# Shaping a minibinder for a HypC/HupF chaperone

The target, hydrogenase assembly chaperone HypC/HupF from Thermoproteaceae: MCWAVPAVVLEIDERNSLAYVDIGDGVPRPVVIGISNERINKGDLVMVHAGVIITKLDMDAINQFIEEKKELARELAIMAGDDPEIAVRQVEEEFRRIFETMRKAKEGSKEVVREIW

The starting design, a three-helix minibinder of 66 residues: SSLAEAILFLAFQLYLKNRKAYRAFLRIARRIIKRARDDDDDDGRERVLLRIYLIAMYLYFNDDDD

A model of the two together, with the target as the first chain:
Amino acid sequence: MCWAVPAVVLEIDERNSLAYVDIGDGVPRPVVIGISNERINKGDLVMVHAGVIITKLDMDAINQFIEEKKELARELAIMAGDDPEIAVRQVEEEFRRIFETMRKAKEGSKEVVREIW
Amino acid sequence: SSLAEAILFLAFQLYLKNRKAYRAFLRIARRIIKRARDDDDDDGRERVLLRIYLIAMYLYFNDDDD
């Protein structure tokens, strides 16, 4: 049994139907592009299951999910006797790291003449 | 806290796998939490969390509508 893992697209090899993604550990991993109904680009947030990209995540939908997850985390923490504000912050930090990785991947795809270092 | 973390993990998995099932889960979980708050039983809180977890597991592994 394999769980789906969110990952950020770092590079694309369309000729071979491959992408290289970061699942949160900073290590580029090759995966098969398993979807054909949408184009995959650097910096996209995708879901990987068993080494295959099975969906592309829409940013408006993921932002709505993040707010819903924060609310649920708060409520579950209250039920569990945990600090609800810490629970909310953990959700915020989880997605902050993902968004930072997405931003960095998009910067790597642009030609920038200012500073490269 | 570990049960709450497991529920949150499964909620994200469900969202990614089947948006309709995720929406149903969220609606059901919120209703269960509201009723538990109204009934207030300190010993029952762990049981409530377990029920929510099992519902998430059920919805995840029954991922088609049939």
């Amino acid at each position: 049994m394999c769980w789906a893992v969110p990952a950020v697209v770092l590079e694309i090899d369309e000729r071979n139907s491959l992408a290289y993604v970061d699942i949160g550990d900073g290590v580029p991993r090759p995966v098969v592009i398993g979807i054909s109904n949408e184009r995959i680009n650097k910096g996209d947030l995708v879901m990987v299951h068993a080494g295959v990209i099975i969906t592309k995540l829409d940013m408006d939908a993921i932002n709505q999910f993040i707010e819903e997850k924060k609310e649920l985390a708060r409520e579950l923490a209250i039920m569990a006797g945990d600090d609800p504000e810490i629970a909310v912050r953990q959700v915020e930090e989880e997605f902050r790291r993902i968004f930072e990785t997405m931003r960095k991947a998009k910067e790597g795809s642009k030609e920038v003449v200012r500073e490269i270092w | 806290s570990s049960l709450a973390e497991a529920i949150l993990f499964l909620a994200f998995q469900l969202y990614l796998k089947n948006r309709k099932a995720y929406r149903a889960f969220l609606r059901i979980a919120r209703r269960i939490i509201k009723r538990a708050r109204d009934d207030d039983d300190d010993d029952g809180r762990e049981r409530v969390l377990l029920r929510i977890y099992l519902i998430a597991m059920y919805l995840y592994f029954n991922d088609d509508d049939d």

The site includes the target's N-terminal loop (M1 to A4), its strand residues P6 and M47, and a helical stretch from A61 to A80. Binder helix 1 spans much of this surface, helix 2 follows the target's E68, E75 and M79, and helix 3 reaches both M79 and the N-terminus.

All structures and binding effects here are computed, not measured. Each round makes substitutions in the best design so far, called the current lead, and is compared with it.

## The two ends of the interface

Round 1. Which way does affinity move with A6L and F61L? Binder A6, in helix 1, has no steady target contact, while F61, in helix 3, rests against target M1.

Result: Upward, by prediction, and both substitutions enter the current lead. L61 keeps the M1 contact, binder Y60 joins it, and L6 stays off the target. Leucine may leave more room around M1, but neither substitution can be credited alone.

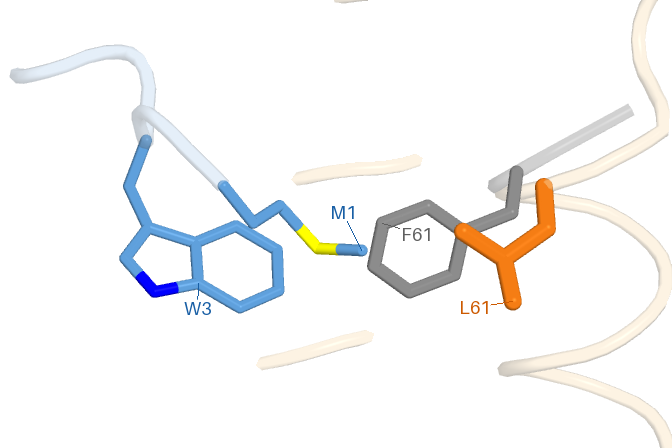
F61L beside target M1 and W3, with the old side chain gray, the new one orange and target residues blue. These views use one predicted model apiece and draw its polar contacts as dashes; the text follows the consensus of the predictions, so the two can differ.

Round 2. Is there any benefit from F25E and I33F? In binder helix 2, F25 grazes target L72, and I33 lies against target E75 and M79.

Result: None; the pair is a large predicted liability, leaving no reliable model of the complex. Glutamate might destabilize a hydrophobic part of the binder, or the new ring might crowd target M79.

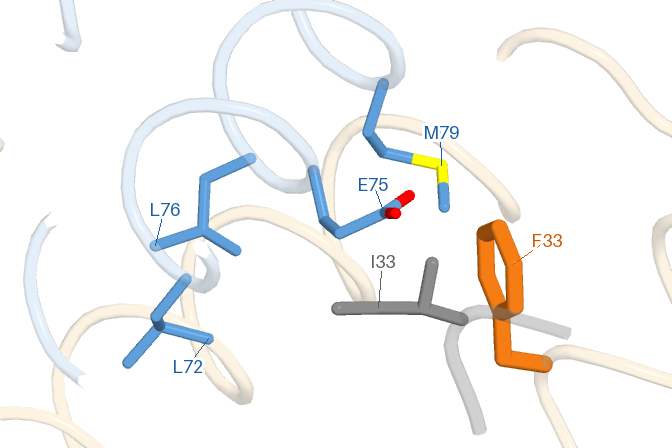
I33F laid onto the earlier design's pose, with target L72, E75, L76 and M79.

## Along binder helix 1

Round 3. Do A4P and L16K reduce affinity? Binder A4 brushes target L76, and binder L16 sits among target A4, M47 and L57.

Result: Yes, predicted affinity falls sharply, and the binder's placement becomes uncertain. Proline can disrupt a helix, and lysine brings charge to a nonpolar patch, so either could be responsible.

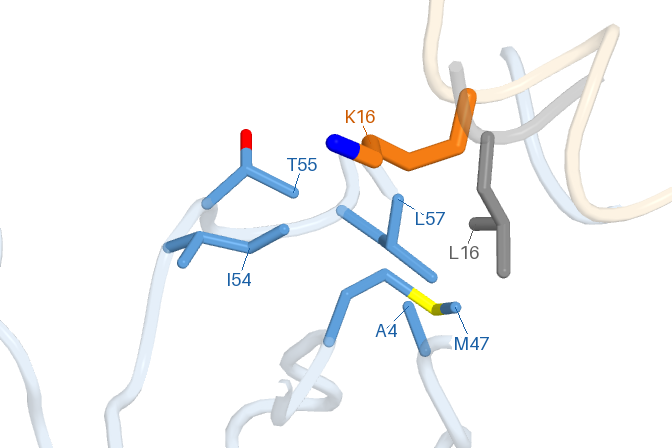
L16K with target A4, M47, I54, T55 and L57.

Round 4. Is it true, as a colleague might think, that the Y15P variant binds more poorly? Binder Y15 contacts target I62 and F65 and hydrogen-bonds to the backbone of target A61.

Result: Yes, far more poorly in the prediction, with no dependable binding mode. Proline removes the aromatic ring and lacks the backbone NH that a helix relies on, so it probably harms both contact and shape.

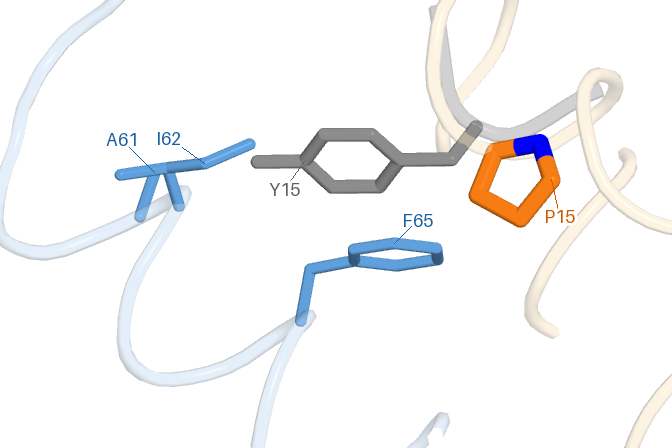
Y15P overlaid on the earlier design's pose, near target A61, I62 and F65.

Round 5. What does Y15F do to binding? It removes only the hydroxyl of binder Y15, the group able to hydrogen-bond to target A61, from the ring that meets I62 and F65.

Result: It enhances predicted binding and joins the current lead. F15 nestles against target A61, I62 and F65, although binder Y60 and L61 lose touch with target M1. The hydrogen bond may not have repaid the cost of stripping water from the hydroxyl in this nonpolar spot.

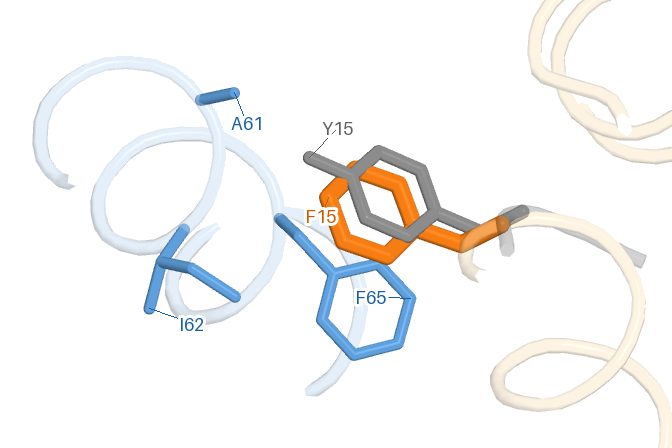
Y15F against target A61, I62 and F65.

Round 6. In which direction does Q13Y move affinity? Binder Q13 touches target W3 and A4 and hydrogen-bonds to the backbone of that alanine.

Result: Steeply downward, as computed. Y13 still meets W3 but loses the hydrogen bond, while binder L10 parts from W3 and binder L16 from target A4. Glutamine's slim amide seems to fit this loop in a way that a bulky ring cannot.

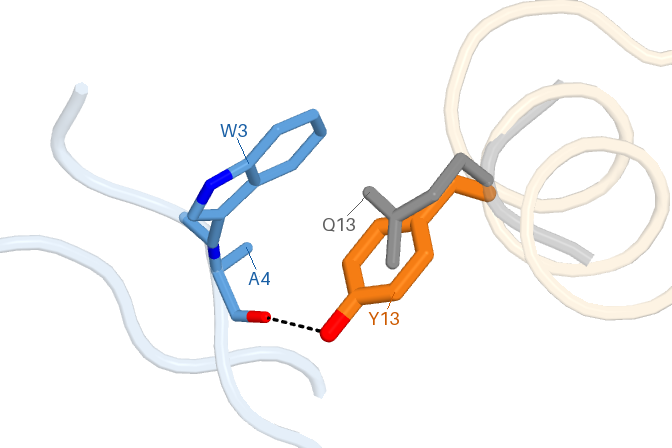
Q13Y next to target W3 and A4.

Round 7. Does binding gain anything from L16R and R30I? Binder L16 contacts target A4, M47 and L57, and R30, in helix 2, only skims target E68.

Result: No, a heavy loss is predicted, and the complex cannot be modelled with confidence. As in round 3, a long, positive side chain faces the nonpolar patch. Losing R30's charge near E68 could also contribute.

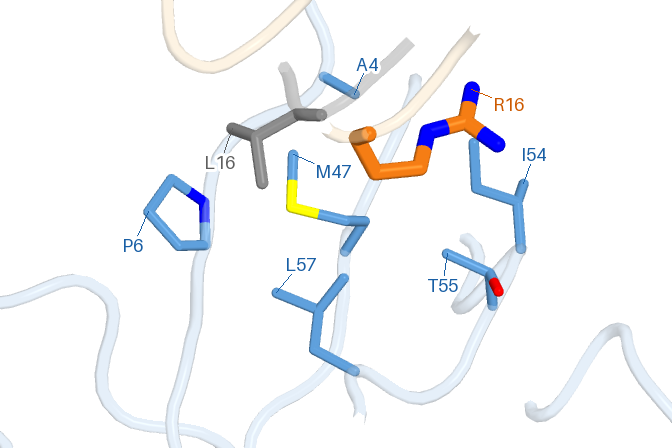
L16R with target A4, P6, M47, I54, T55 and L57.

## Around the target's helices

Round 8. Do F12G and F25L weaken binding? Binder F12 sits against target P6, F65 and F95, whereas F25 has only slight contact with target L72.

Result: Yes, predicted binding is weaker. G12 hardly reaches F65, L25 has no steady contact, and binder L10 loses target W3, though Y60 regains target M1. Glycine probably leaves a cavity and loosens the helix, but its effect is not separated from F25L.

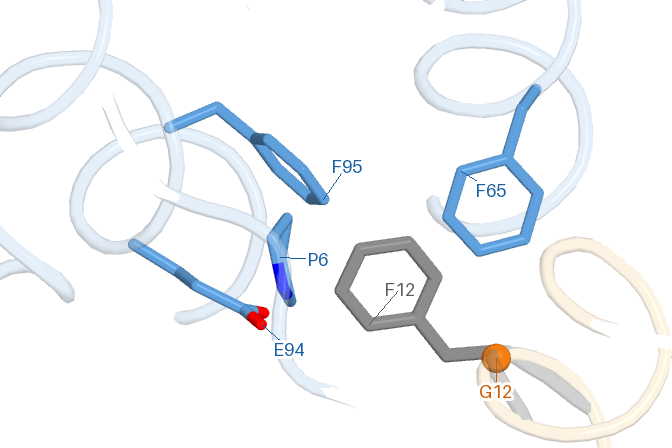
F12G with target P6, F65, E94 and F95.

Round 9. Would a colleague be right to expect poorer binding from I7L and F25M? Binder I7 leans on target L76, and F25 lies at the fringe of target L72.

Result: Yes, predicted binding is much poorer, with no trustworthy pose. The contacts do not explain so large an effect from mild substitutions. All three variants replacing F25 fare worse, hinting that its ring supports the binder's fold, but each carries a second change.

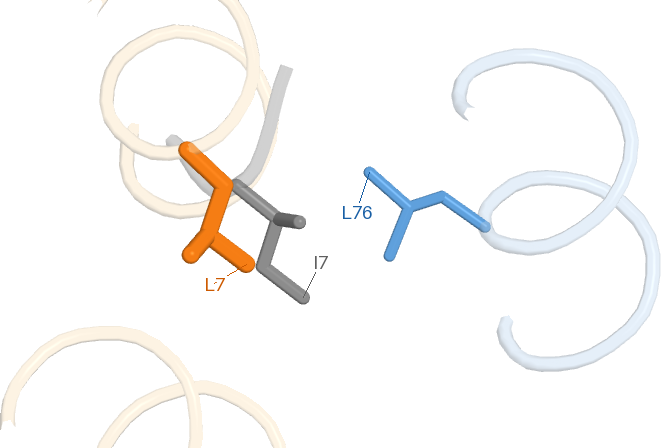
I7L beside target L76.

Round 10. How does D38E affect binding? Binder D38, in helix 2, makes no lasting contact with the target.

Result: It leaves predicted binding about unchanged, and the current lead keeps D38. Glutamate also stays clear of the target, so retaining the charge on a longer side chain probably alters little.

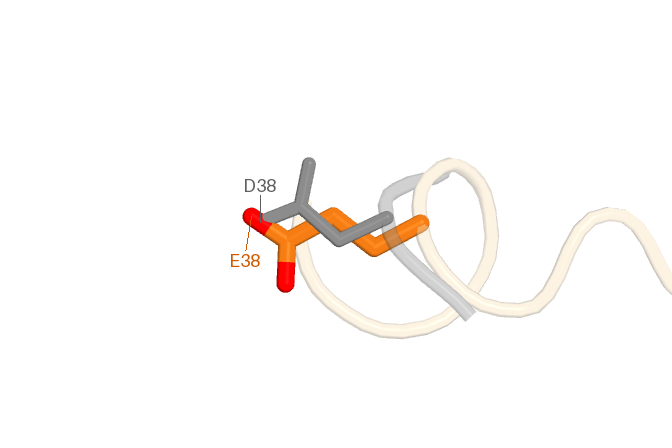
D38E, with no target residue close enough to draw.

Round 11. Where does affinity go with L16R and R37K? Binder L16 occupies the patch of target A4, M47 and L57, and R37, in helix 2, lightly touches target E75.

Result: Far downward in the prediction, with no convincing placement of the binder. R37K preserves charge, and L16R has now accompanied a large drop with two different partners, making it the likelier cause.

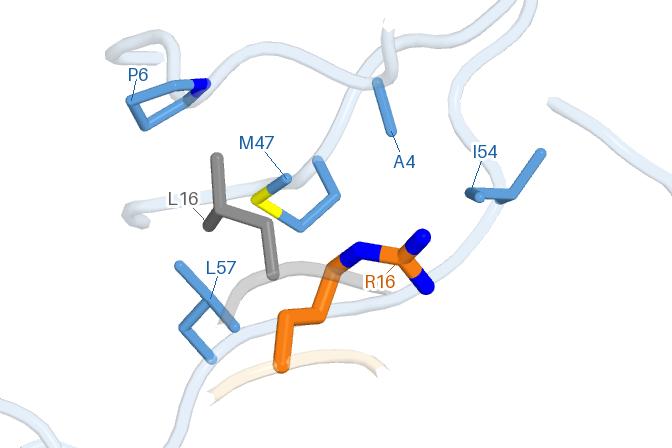
L16R with target A4, P6, M47, I54 and L57.

Round 12. Is anything gained from L8R and Y22W? Binder L8 fits among target K69, L72, A73 and L76. Y22, in helix 2, contacts target F65 and hydrogen-bonds to E68.

Result: No, together they are a severe predicted liability. R8 retains only A73 and adds a hydrogen bond to target Q90. W22 keeps tyrosine's interactions and adds packing with target E68 and L72, while binder L61 regains target M1. These additions apparently cannot offset the lost leucine packing, though tryptophan may carry its own cost.

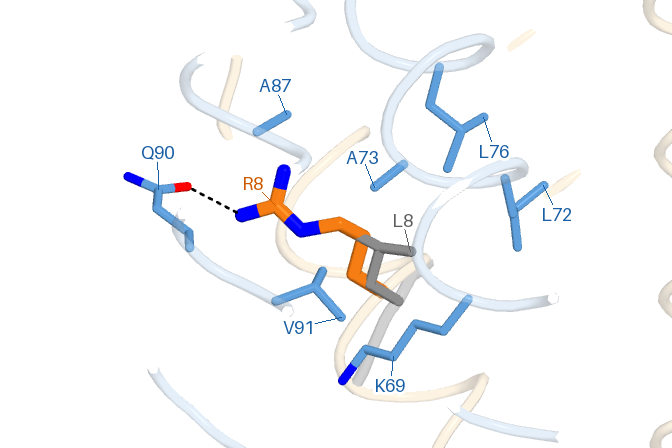
L8R with target K69, L72, A73, L76, A87, Q90 and V91.

## Helix 1 and the periphery

Round 13. Does L16N lower affinity? It puts a small, neutral amide where binder L16 meets target A4, M47 and L57.

Result: No, predicted affinity stays about level, and the current lead keeps L16. N16 contacts only M47. Binder F12 gains target M47 and I62 but loses F95, and binder F15 loses I62. Position 16 thus tolerates polarity, suggesting that any trouble with lysine and arginine comes from charge or length.

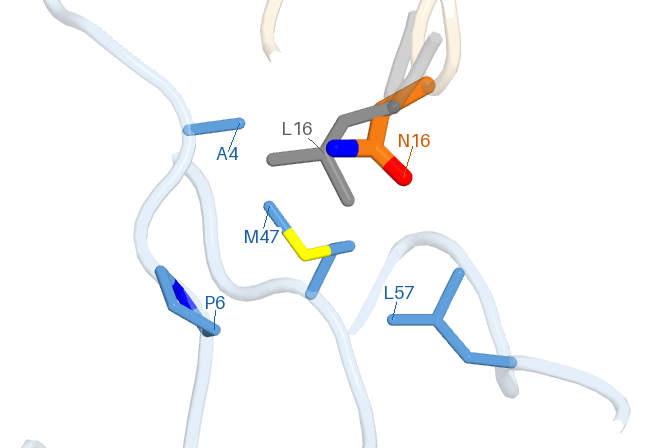
L16N with target A4, P6, M47 and L57.

Round 14. Is a colleague right to suspect poorer binding with D39N and D63N? Neither binder D39, in helix 2, nor D63, in the tail, steadily contacts the target.

Result: No, stronger binding is predicted, and both enter the current lead. Neither asparagine makes a steady contact, so direct interactions do not explain the gain. Removing two negative charges may ease repulsion within the binder's aspartate runs or with the glutamate-rich target.

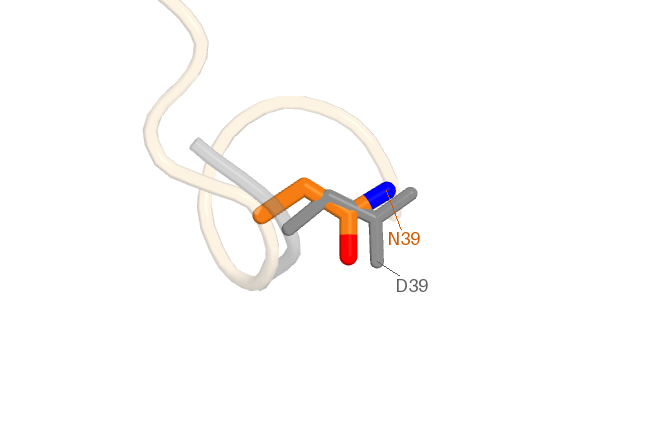
D39N, with no target residue near enough to show.

Round 15. What do Q13H and R19T do to binding? Binder Q13 touches target W3 and hydrogen-bonds to the target's A4 backbone, while R19, in helix 2, grazes target A61.

Result: They impair predicted binding. H13 keeps W3 but lacks the hydrogen bond, T19 has no steady contact, and binder A36 loses target M79. The missing bond echoes round 6 and is a plausible cause, although R19T may share the blame.

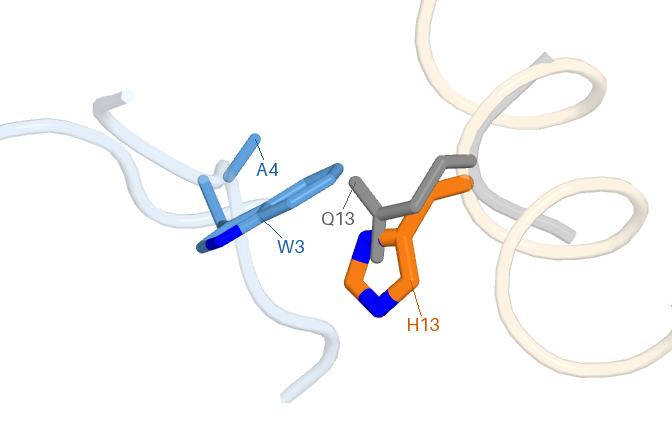
Q13H next to target W3 and A4.

Round 16. Which way do L8M and V48M shift affinity? Binder L8 contacts target K69, L72, A73 and L76, and V48, in helix 3, meets target M79.

Result: Strongly downward, by prediction, with no well-supported pose. Both positions remain hydrophobic, so shape may be the issue: long, flexible methionine could fit poorly where a branched side chain sat. The two effects cannot be separated.

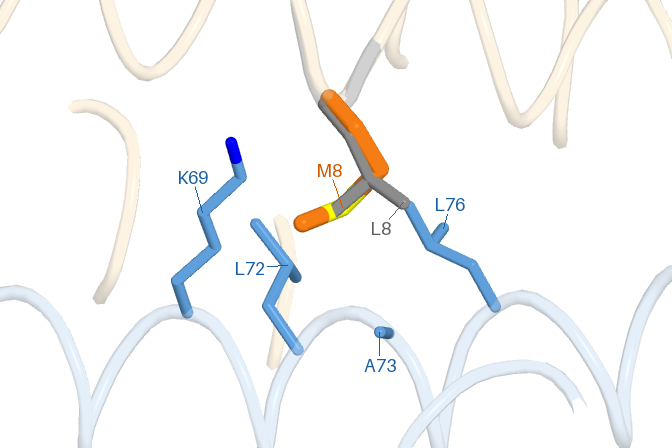
L8M with target K69, L72, A73 and L76.

## What this target wants from a binder

The best design is the lead from round 14, carrying A6L, Y15F, D39N, F61L and D63N: SSLAELILFLAFQLFLKNRKAYRAFLRIARRIIKRARDNDDDDGRERVLLRIYLIAMYLYLNNDDD

It is predicted to bind far better than the starting design, with a confidently modelled interface.

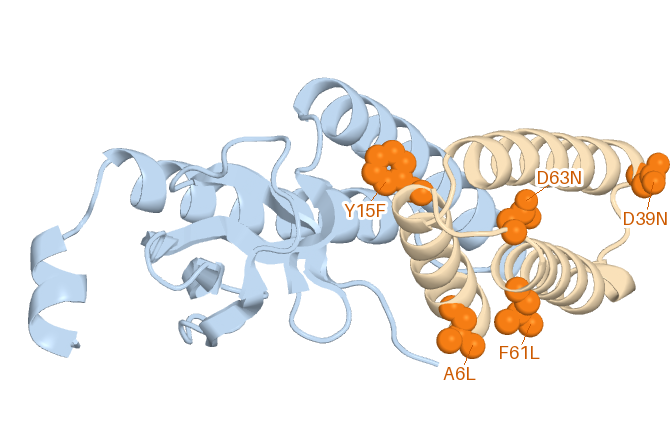
The final complex, with the target pale blue, the binder pale orange and side chains that differ from the start as orange spheres.

The predictions favor a largely hydrophobic face on binder helix 1. I7 and L8 cover target L76, with L8 also reaching K69, L72 and A73. Aromatic F12 and F15 meet target F65, and phenylalanine outperforms tyrosine at position 15. Binder F9 and L10 contact target W3, beside Q13, whose hydrogen bond to the target's A4 backbone appears worth keeping. Position 16 accepts leucine or neutral asparagine.

The other helices complete the modelled interface, though no round tests their residues singly at these contacts. Binder Y22 hydrogen-bonds to target E68, while R23 and R37 form salt bridges with target E68 and E75, respectively. Binder I33, A36, R45, V48 and L49 surround target M79, and Y60 covers target M1 and W3. Away from the site, the predictions favor asparagines over aspartates at binder positions 39 and 63, tested together.

The clearest things to avoid in the binder are proline at 15 and tyrosine at 13. On the weaker evidence of paired substitutions, the predictions also disfavor long, positive side chains at 16, glycine at 12, and replacing L8 or F25, even with another hydrophobic residue.